# Nanobody variants against NifZ

Target, the nitrogen fixation protein NifZ from Oceanospirillaceae: MHELLDDPMAGEPEGPLLRCYPALQKGDVVFAATTLVNDGSIPGVEQNQILAEPGTMGMLVNAGHLEEDPAQELLLVGFHLPDGQLVMVTCLPDEISPDAPETALAGS

Starting nanobody, numbered sequentially along the chain: QLQLVESGGGLVQAGGSMRLSCAASRNVGGFYVGWHRQAPGKQRELVAKIVSGRTGYADSVKGRFTISRDNTKNTVYLQMNSLKVEDTAVYYCAAFDMPTEESYWGQGTQVTVSS

Predicted structure:
Amino acid sequence: MHELLDDPMAGEPEGPLLRCYPALQKGDVVFAATTLVNDGSIPGVEQNQILAEPGTMGMLVNAGHLEEDPAQELLLVGFHLPDGQLVMVTCLPDEISPDAPETALAGS
Amino acid sequence: QLQLVESGGGLVQAGGSMRLSCAASRNVGGFYVGWHRQAPGKQRELVAKIVSGRTGYADSVKGRFTISRDNTKNTVYLQMNSLKVEDTAVYYCAAFDMPTEESYWGQGTQVTVSS
Repeated sequence: MHELLDDPMAGEPEGPLLRCYPALQKGDVVFAATTLVNDGSIPGVEQNQILAEPGTMGMLVNAGHLEEDPAQELLLVGFHLPDGQLVMVTCLPDEISPDAPETALAGS
Repeated sequence: QLQLVESGGGLVQAGGSMRLSCAASRNVGGFYVGWHRQAPGKQRELVAKIVSGRTGYADSVKGRFTISRDNTKNTVYLQMNSLKVEDTAVYYCAAFDMPTEESYWGQGTQVTVSS
């Protein structure tokens, strides 16, 4: 009897990454739903510099929640700044949309 | 590791004010930071939150409490005004770092509002 590929991934959880957006997976494209600015916490970016505006495309990097407060989900989203720098922003669910903005759907 | 230490709790008369501090052992820029409270016999509840400059409040404290952050002091504050007896609780500071998915909780500080 042949040994199957040894895969130590046994025990990975099943179910959605996010309850607020059950279809989203890590690596998926997402969009800012509000203006996000650097509050001074991102090194190499000026304070109050705009990181994203409504409709700006980003990528879902990770999701999580505070231990003992699973109702407050958080998203880690990557955005490219105009200079090409990638920044990671911790976002609330209402700051992000899984759907392209209405203007993009209606054409340029 | 990140350590969070709450301070500023104590006894206060109803209608009074109090400011709580959450001192972090290092920079918490980029962290979600929240104040929670737990009254005797009740579930712990989120009171106020701050992340990337955005703030939010429970309806029961909106207009009376203000969360703020001083990045130069690695400290998050909860200003509590117009205090009511119902605000009596242990108040906890919590932080969540998305890149590491780690949660951090302080030990809590008692706030007691007397009529």

All structures and effects on binding are computed rather than measured, and reflect how a structure prediction model judges each interface.

## 1. Tyr32Leu, Val51Trp, Gly53Phe

In the starting nanobody, the first parent, Tyr32 of CDR1 lies against target Gln72 and Leu74. In CDR2, Val51 meets target Thr90 and Leu92, and Gly53 grazes Asp39. The variant comes out far behind in the prediction, with no reliable pose. Two new aromatics may crowd CDR2, but their effect cannot be separated from losing the tyrosine.

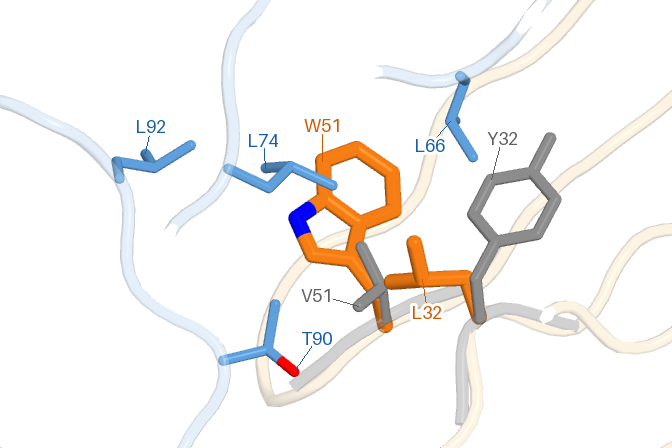
Tyr32Leu and Val51Trp overlaid near target Leu66, Leu74, Thr90 and Leu92, with old side chains gray, new ones orange and target residues blue. Only one of the repeated predictions is pictured each time, with dashes for its possible hydrogen bonds; the text follows the consensus of the predictions, so the two can differ.

## 2. Lys49Asn

Lys49 in CDR2 hydrogen-bonds to target Gln72. This substitution alone is predicted to be severely damaging, and the nanobody is no longer placed with confidence. Asparagine probably lacks the reach and charge that suit this acidic target loop.

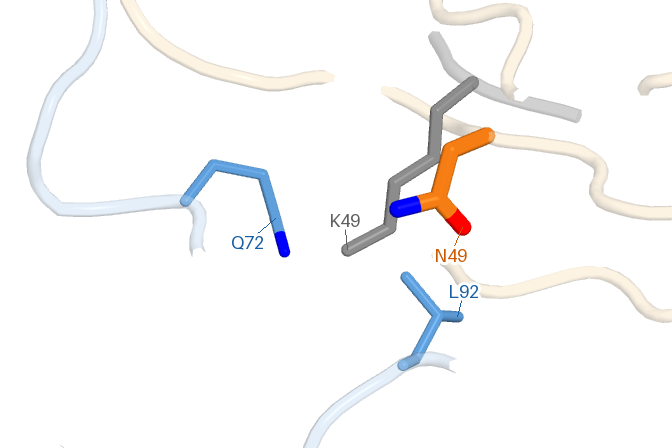
Lys49Asn beside target Gln72 and Leu92.

## 3. Gly29Asp, Arg54Ser

Binder Gly29 brushes target Ser41, while Arg54 forms a salt bridge with target Glu95. The modelled interface deteriorates sharply, leaving no dependable pose. Adding an acid and removing a base plausibly both work against binding a negatively charged surface.

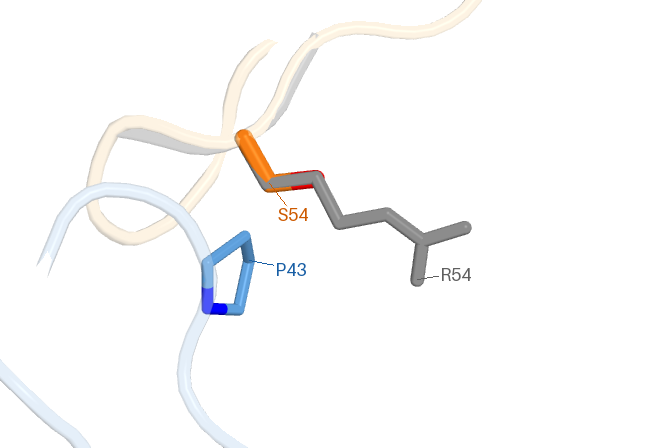
Arg54Ser in overlay, with target Pro43.

## 4. Ser52His

Ser52 in CDR2 only skims target Val37, Asp39 and Thr90. The variant comes out ahead in the prediction and becomes the parent. His52 hydrogen-bonds to the backbone of target Thr90 and to Glu95, apparently spanning a gap that serine cannot. The pose shifts, bringing binder Asn27 against target Asp39 and Gly40.

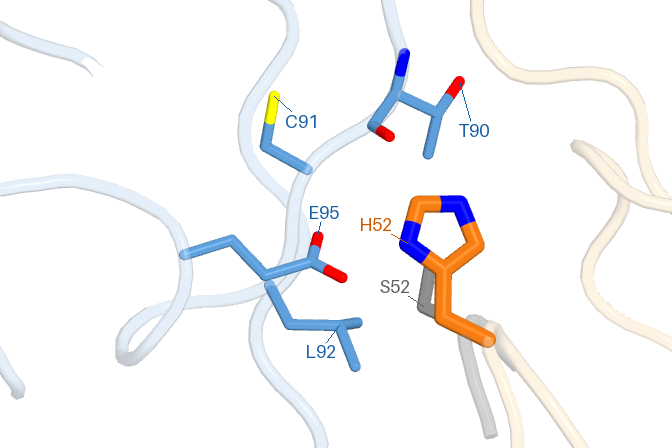
Ser52His superimposed beside target Thr90, Cys91, Leu92 and Glu95.

## 5. Phe96Ser, Ser103Ala

In CDR3, Phe96 rests on target Leu66 and Leu74, and both residues touch target His2. The pair is predicted to be damaging. Ser96 retains target Leu66 and hydrogen-bonds to Glu68 but gives up Leu74, while Ala103 hardly reaches NifZ. Lost hydrophobic cover is a likely cause, though neither substitution is tested alone.

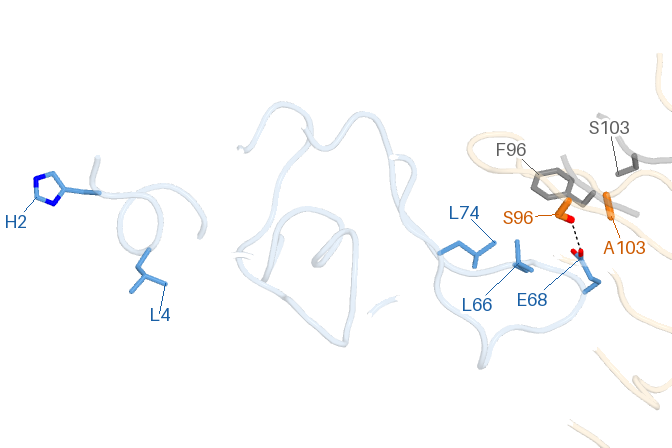
Phe96Ser and Ser103Ala with target His2, Leu66, Glu68 and Leu74.

## 6. His52Arg, Met98Phe, Glu101Val

Binder His52 bonds to target Thr90 and Glu95. In CDR3, Met98 sits on target strand residues Ala63, Leu74, Leu75, Leu76 and Thr90, and Glu101 hydrogen-bonds to target Asn62. The modelled interface improves, and all three substitutions carry forward.

Arg52 keeps the backbone bond and forms salt bridges with target Asp39 and Glu95. Phe98 adds target Leu5 and Asn62, while Val101 makes almost no contact. Better charge complementarity is an attractive explanation, but the gain belongs to the set.

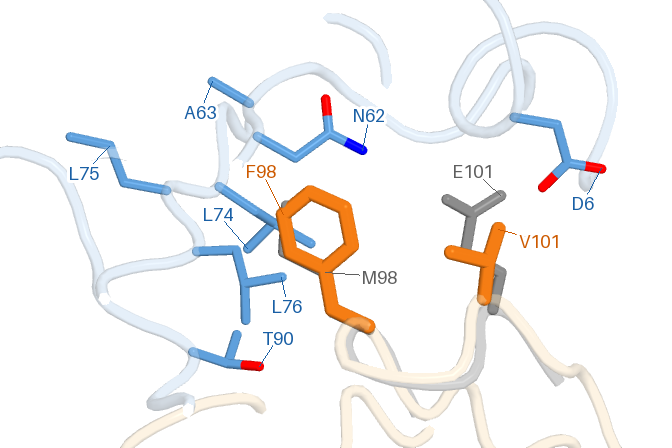
Met98Phe and Glu101Val with target Asp6, Asn62, Leu74, Leu76 and Thr90.

## 7. Asn27Met, Arg52Tyr, Phe96Asn

Binder Asn27 bonds to the backbone of target Asp39, Arg52 holds its two salt bridges, and Phe96 covers target Leu5, Leu66 and Leu74. The prediction puts this variant far behind, without a trustworthy pose. Removing charge pairing and hydrophobic packing together probably costs too much.

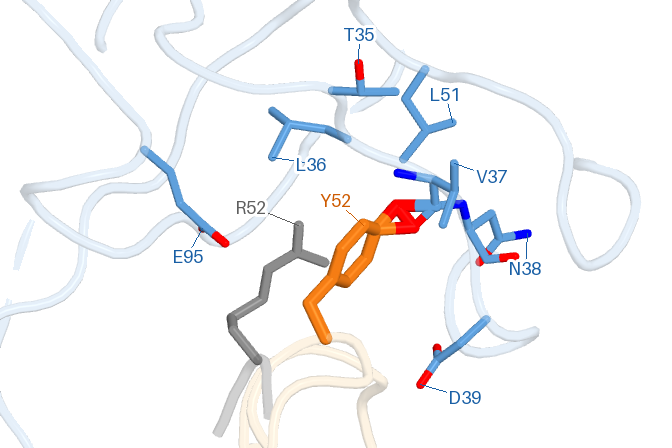
Arg52Tyr with target Val37, Asp39 and Glu95.

## 8. Arg26Leu, Tyr32Gln

Binder Arg26 scarcely reaches target Ser41, whereas Tyr32 now leans on target Leu66 and hydrogen-bonds to Asp69. These substitutions are predicted to be highly damaging, and the docking becomes uncertain. The better-connected tyrosine is the likelier loss, although a positive charge goes too.

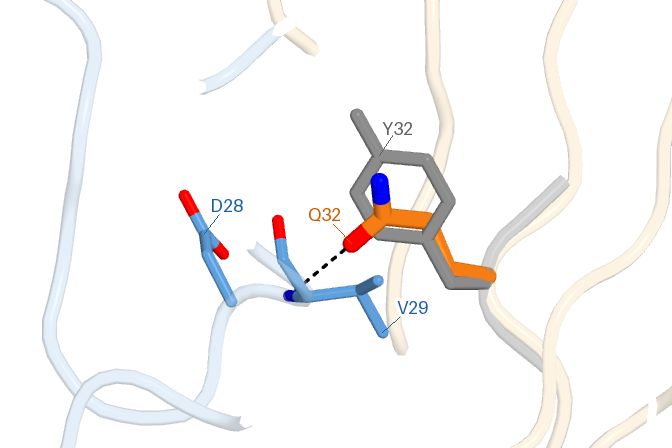
Tyr32Gln in overlay, with target Asp28 and Val29.

## 9. Tyr32Phe, Arg52Glu, Ser103Arg

Binder Tyr32 bonds to target Asp69, Arg52 pairs with target Asp39 and Glu95, and Ser103 grazes target Met1. The modelled interface deteriorates greatly, and no convincing pose remains. Glu52 would be expected to repel the two acids, and Phe32 lacks the hydrogen-bonding hydroxyl.

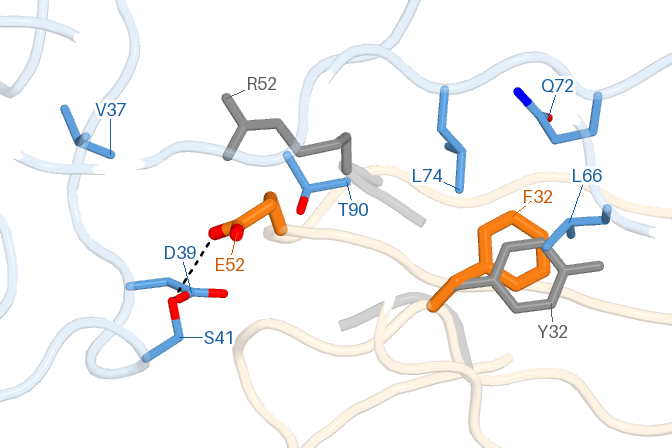
Arg52Glu and Tyr32Phe near target Asp39, Leu66, Gln72 and Leu74.

## 10. Gly29Arg, Tyr32Arg, Arg52Gln

Binder Gly29 lies loosely by target Asp39 and Ser41, while Tyr32 and Arg52 engage target Asp69 and Glu95, respectively. This variant falls far behind in the prediction and cannot be placed reliably. Its net charge is more positive, which suggests that charge cannot replace a specific fit.

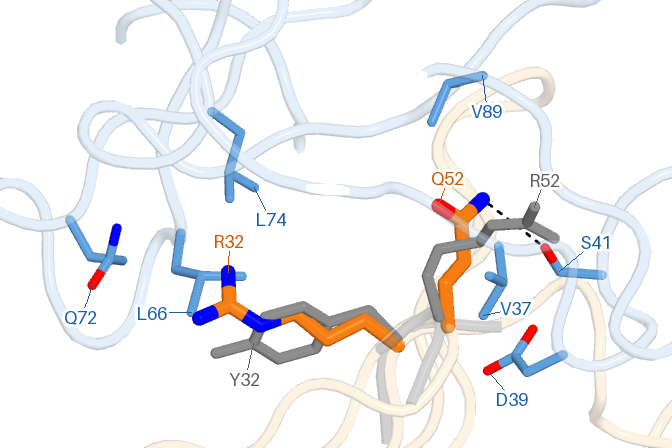
Arg52Gln and Tyr32Arg overlaid near target Asp39, Leu66, Gln72 and Leu74.

## 11. Gly29Ile, Phe98Met

Binder Gly29 offers no side chain to the nearby target loop, and Phe98 covers the strand patch around target Leu74 and Leu76. The pair is predicted to be advantageous and gives the new parent.

Ile29 packs along target Asp39, Gly40 and Ser41. The restored Met98 keeps most of the patch, trading target Leu5 and Leu75 for Gly64. Filling the space by the loop may help, as may methionine's flexibility, but neither is isolated.

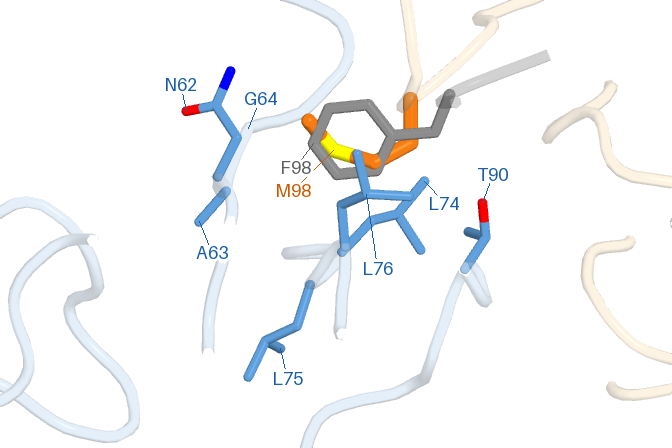
Phe98Met against target Asn62, Ala63, Gly64, Leu74 and Leu76.

## 12. Tyr32Ala, Val51Ile

Binder Tyr32 contacts target Leu66, Asp69 and Gln72, and Val51 nestles among target Gln72, Leu74 and Leu92. The variant comes out behind in the prediction. Ile51 keeps valine's partners, but Ala32 loses the hydrogen bond and most packing, and binder Arg52 packs less too. The missing tyrosine seems the likelier cause, and new framework contacts with target Glu68 and Asp69 do not compensate.

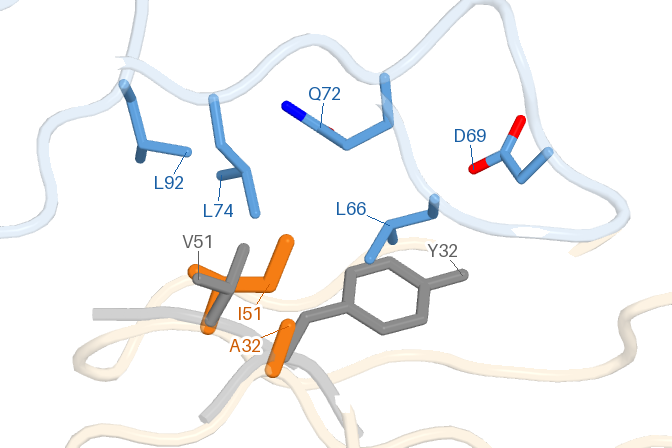
Val51Ile and Tyr32Ala among target Leu66, Asp69, Gln72, Leu74 and Leu92.

## 13. Tyr32Arg, Arg54Met, Pro99Ile

Binder Tyr32 bonds to target Asp69, Arg54 now pairs with target Asp94, and Pro99 touches target Leu76. Replacing all three is predicted to be very damaging. With no credible pose, contacts cannot show whether the ring, the salt bridge or proline's rigidity matters most.

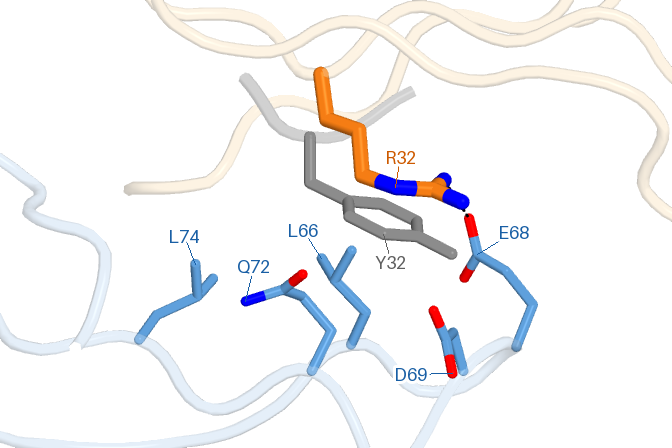
Tyr32Arg with target Leu66, Glu68, Asp69 and Gln72.

## 14. Asn27Ser, Ile29Val, Arg54Ala

Binder Asn27 now only brushes target Gly40, Ile29 lines that same loop, and Arg54 meets target Leu92 and Asp94. The modelled interface deteriorates steeply. Val29 preserves the loop contacts, but Ser27 has no steady partner, Ala54 loses the salt bridge, and Tyr32 releases target Asp69. Those lost polar interactions may account for the drop.

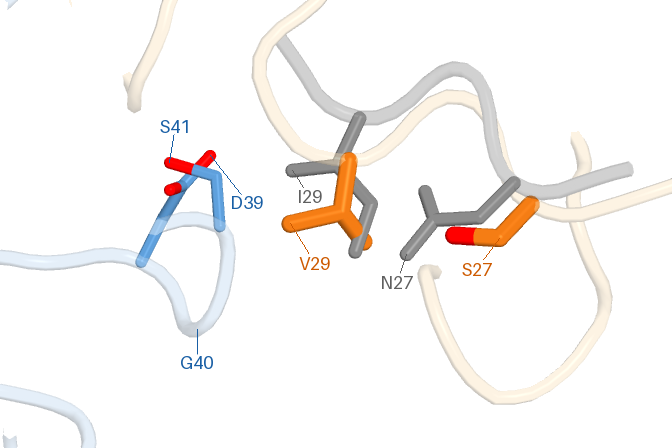
Ile29Val and Asn27Ser beside target Asp39, Gly40 and Ser41.

## 15. Ile29Leu, Val51Gly, Phe96Leu

Binder Ile29 lies along target Asp39 to Ser41. Val51 and Phe96 share target Leu74, and the ring also covers target Gly64, His65 and Leu66. In the prediction the variant trails far behind, with its placement unresolved. Shrinking two central side chains probably leaves the hydrophobic surface poorly covered.

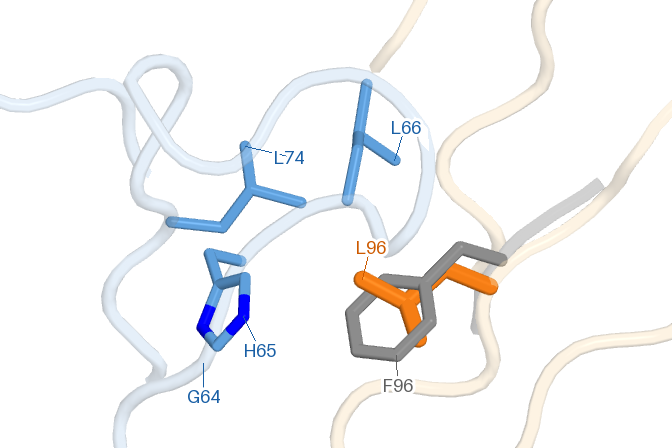
Phe96Leu with target Gly64, His65, Leu66 and Leu74.

## 16. Val51Asp

Binder Val51 sits between target Gln72, Leu74 and Leu92. Aspartate here is predicted to be severely damaging, and no reliable pose emerges. Burying a carboxylate against two leucines, on an already acidic target, is the likely penalty.

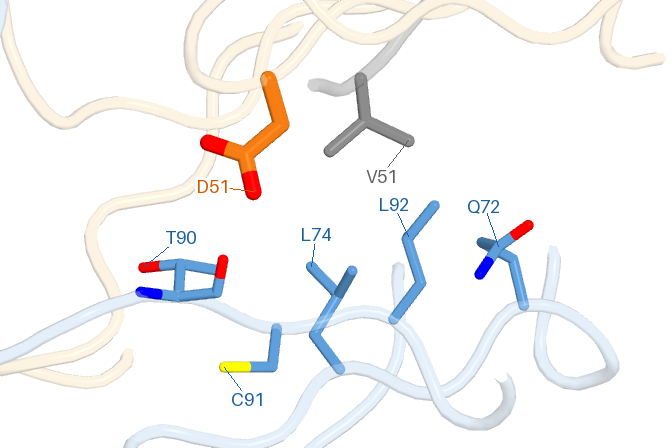
Val51Asp among target Gln72, Leu74, Thr90 and Leu92.

## 17. Lys49Asn, Val51Ser

Binder Lys49 now forms a salt bridge with target Asp69 and bonds to Gln72, which binder Val51 also touches. The variant lands far behind in the prediction, lacking a dependable pose. Lys49Asn did this alone in an earlier parent, so the serine's share is unknown.

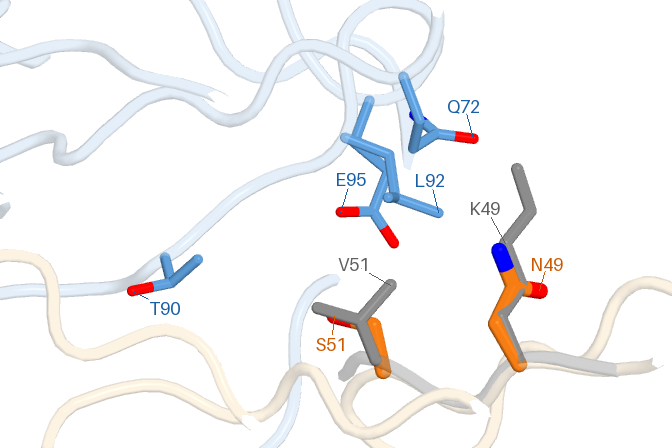
Val51Ser and Lys49Asn overlaid near target Gln72, Thr90, Leu92 and Glu95.

## 18. Gly30His, Val51Tyr, Met98Val

Binder Gly30 skims target Ser41 and Thr90, while Val51 and Met98 both press on target Leu74. The modelled interface deteriorates heavily. In a shifted pose, His30 meets target Ser41, Tyr51 keeps only target Leu92, and Val98 retains only target Thr90 while gaining a backbone bond to Met1. Added bulk at binder positions 30 and 51 and shorter reach at 98 may together spoil the fit.

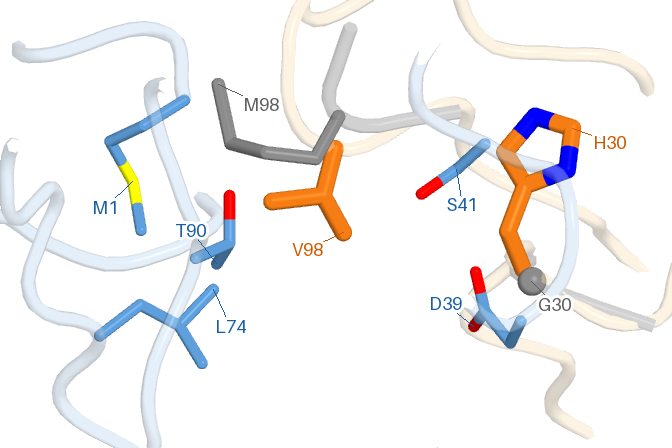
Met98Val and Gly30His superimposed near target Met1, Ser41, Leu74 and Thr90.

## What NifZ wants from a binder

Variant 11 is the best design, far ahead of the start in the prediction, and carries Gly29Ile, Ser52Arg and Glu101Val: QLQLVESGGGLVQAGGSMRLSCAASRNVIGFYVGWHRQAPGKQRELVAKIVRGRTGYADSVKGRFTISRDNTKNTVYLQMNSLKVEDTAVYYCAAFDMPTVESYWGQGTQVTVSS

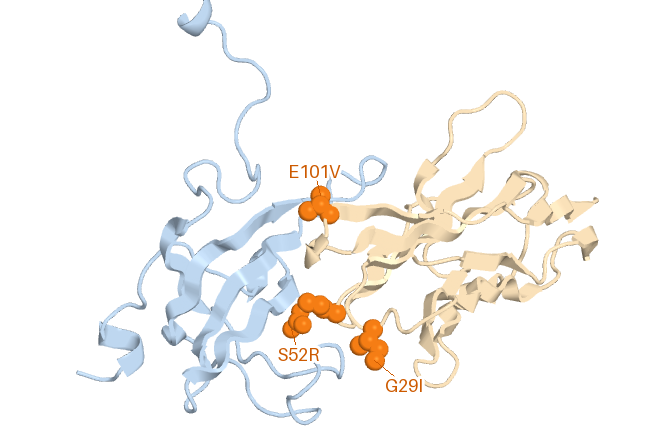
The final complex, with NifZ pale blue, the nanobody pale orange and side chains that differ from the start as orange spheres.

The predictions favor a hydrophobic centre. On the binder, that means a compact nonpolar residue at 51, an aromatic ring at 96 and a long nonpolar side chain at 98, together covering target Leu66, Leu74, Leu76 and Leu92. Binder Pro99 and framework Trp105 extend this packing, and Ile29 lines the target's Asp39 to Ser41 loop.

Around that centre, they favor long basic side chains facing acids: binder Lys49, Arg52 and Arg54 pair with target Asp69, Glu95 and Asp94, respectively. Binder Tyr32 supplies both packing and a hydrogen bond. Every variant replacing it falls behind, though always alongside other substitutions.

The clearest things to avoid, each tested alone, are asparagine at binder position 49 and aspartate at 51. Combined substitutions also argue against acids at 29 or 52, bulky aromatics or glycine at 51, and loss of Arg54 or Phe96.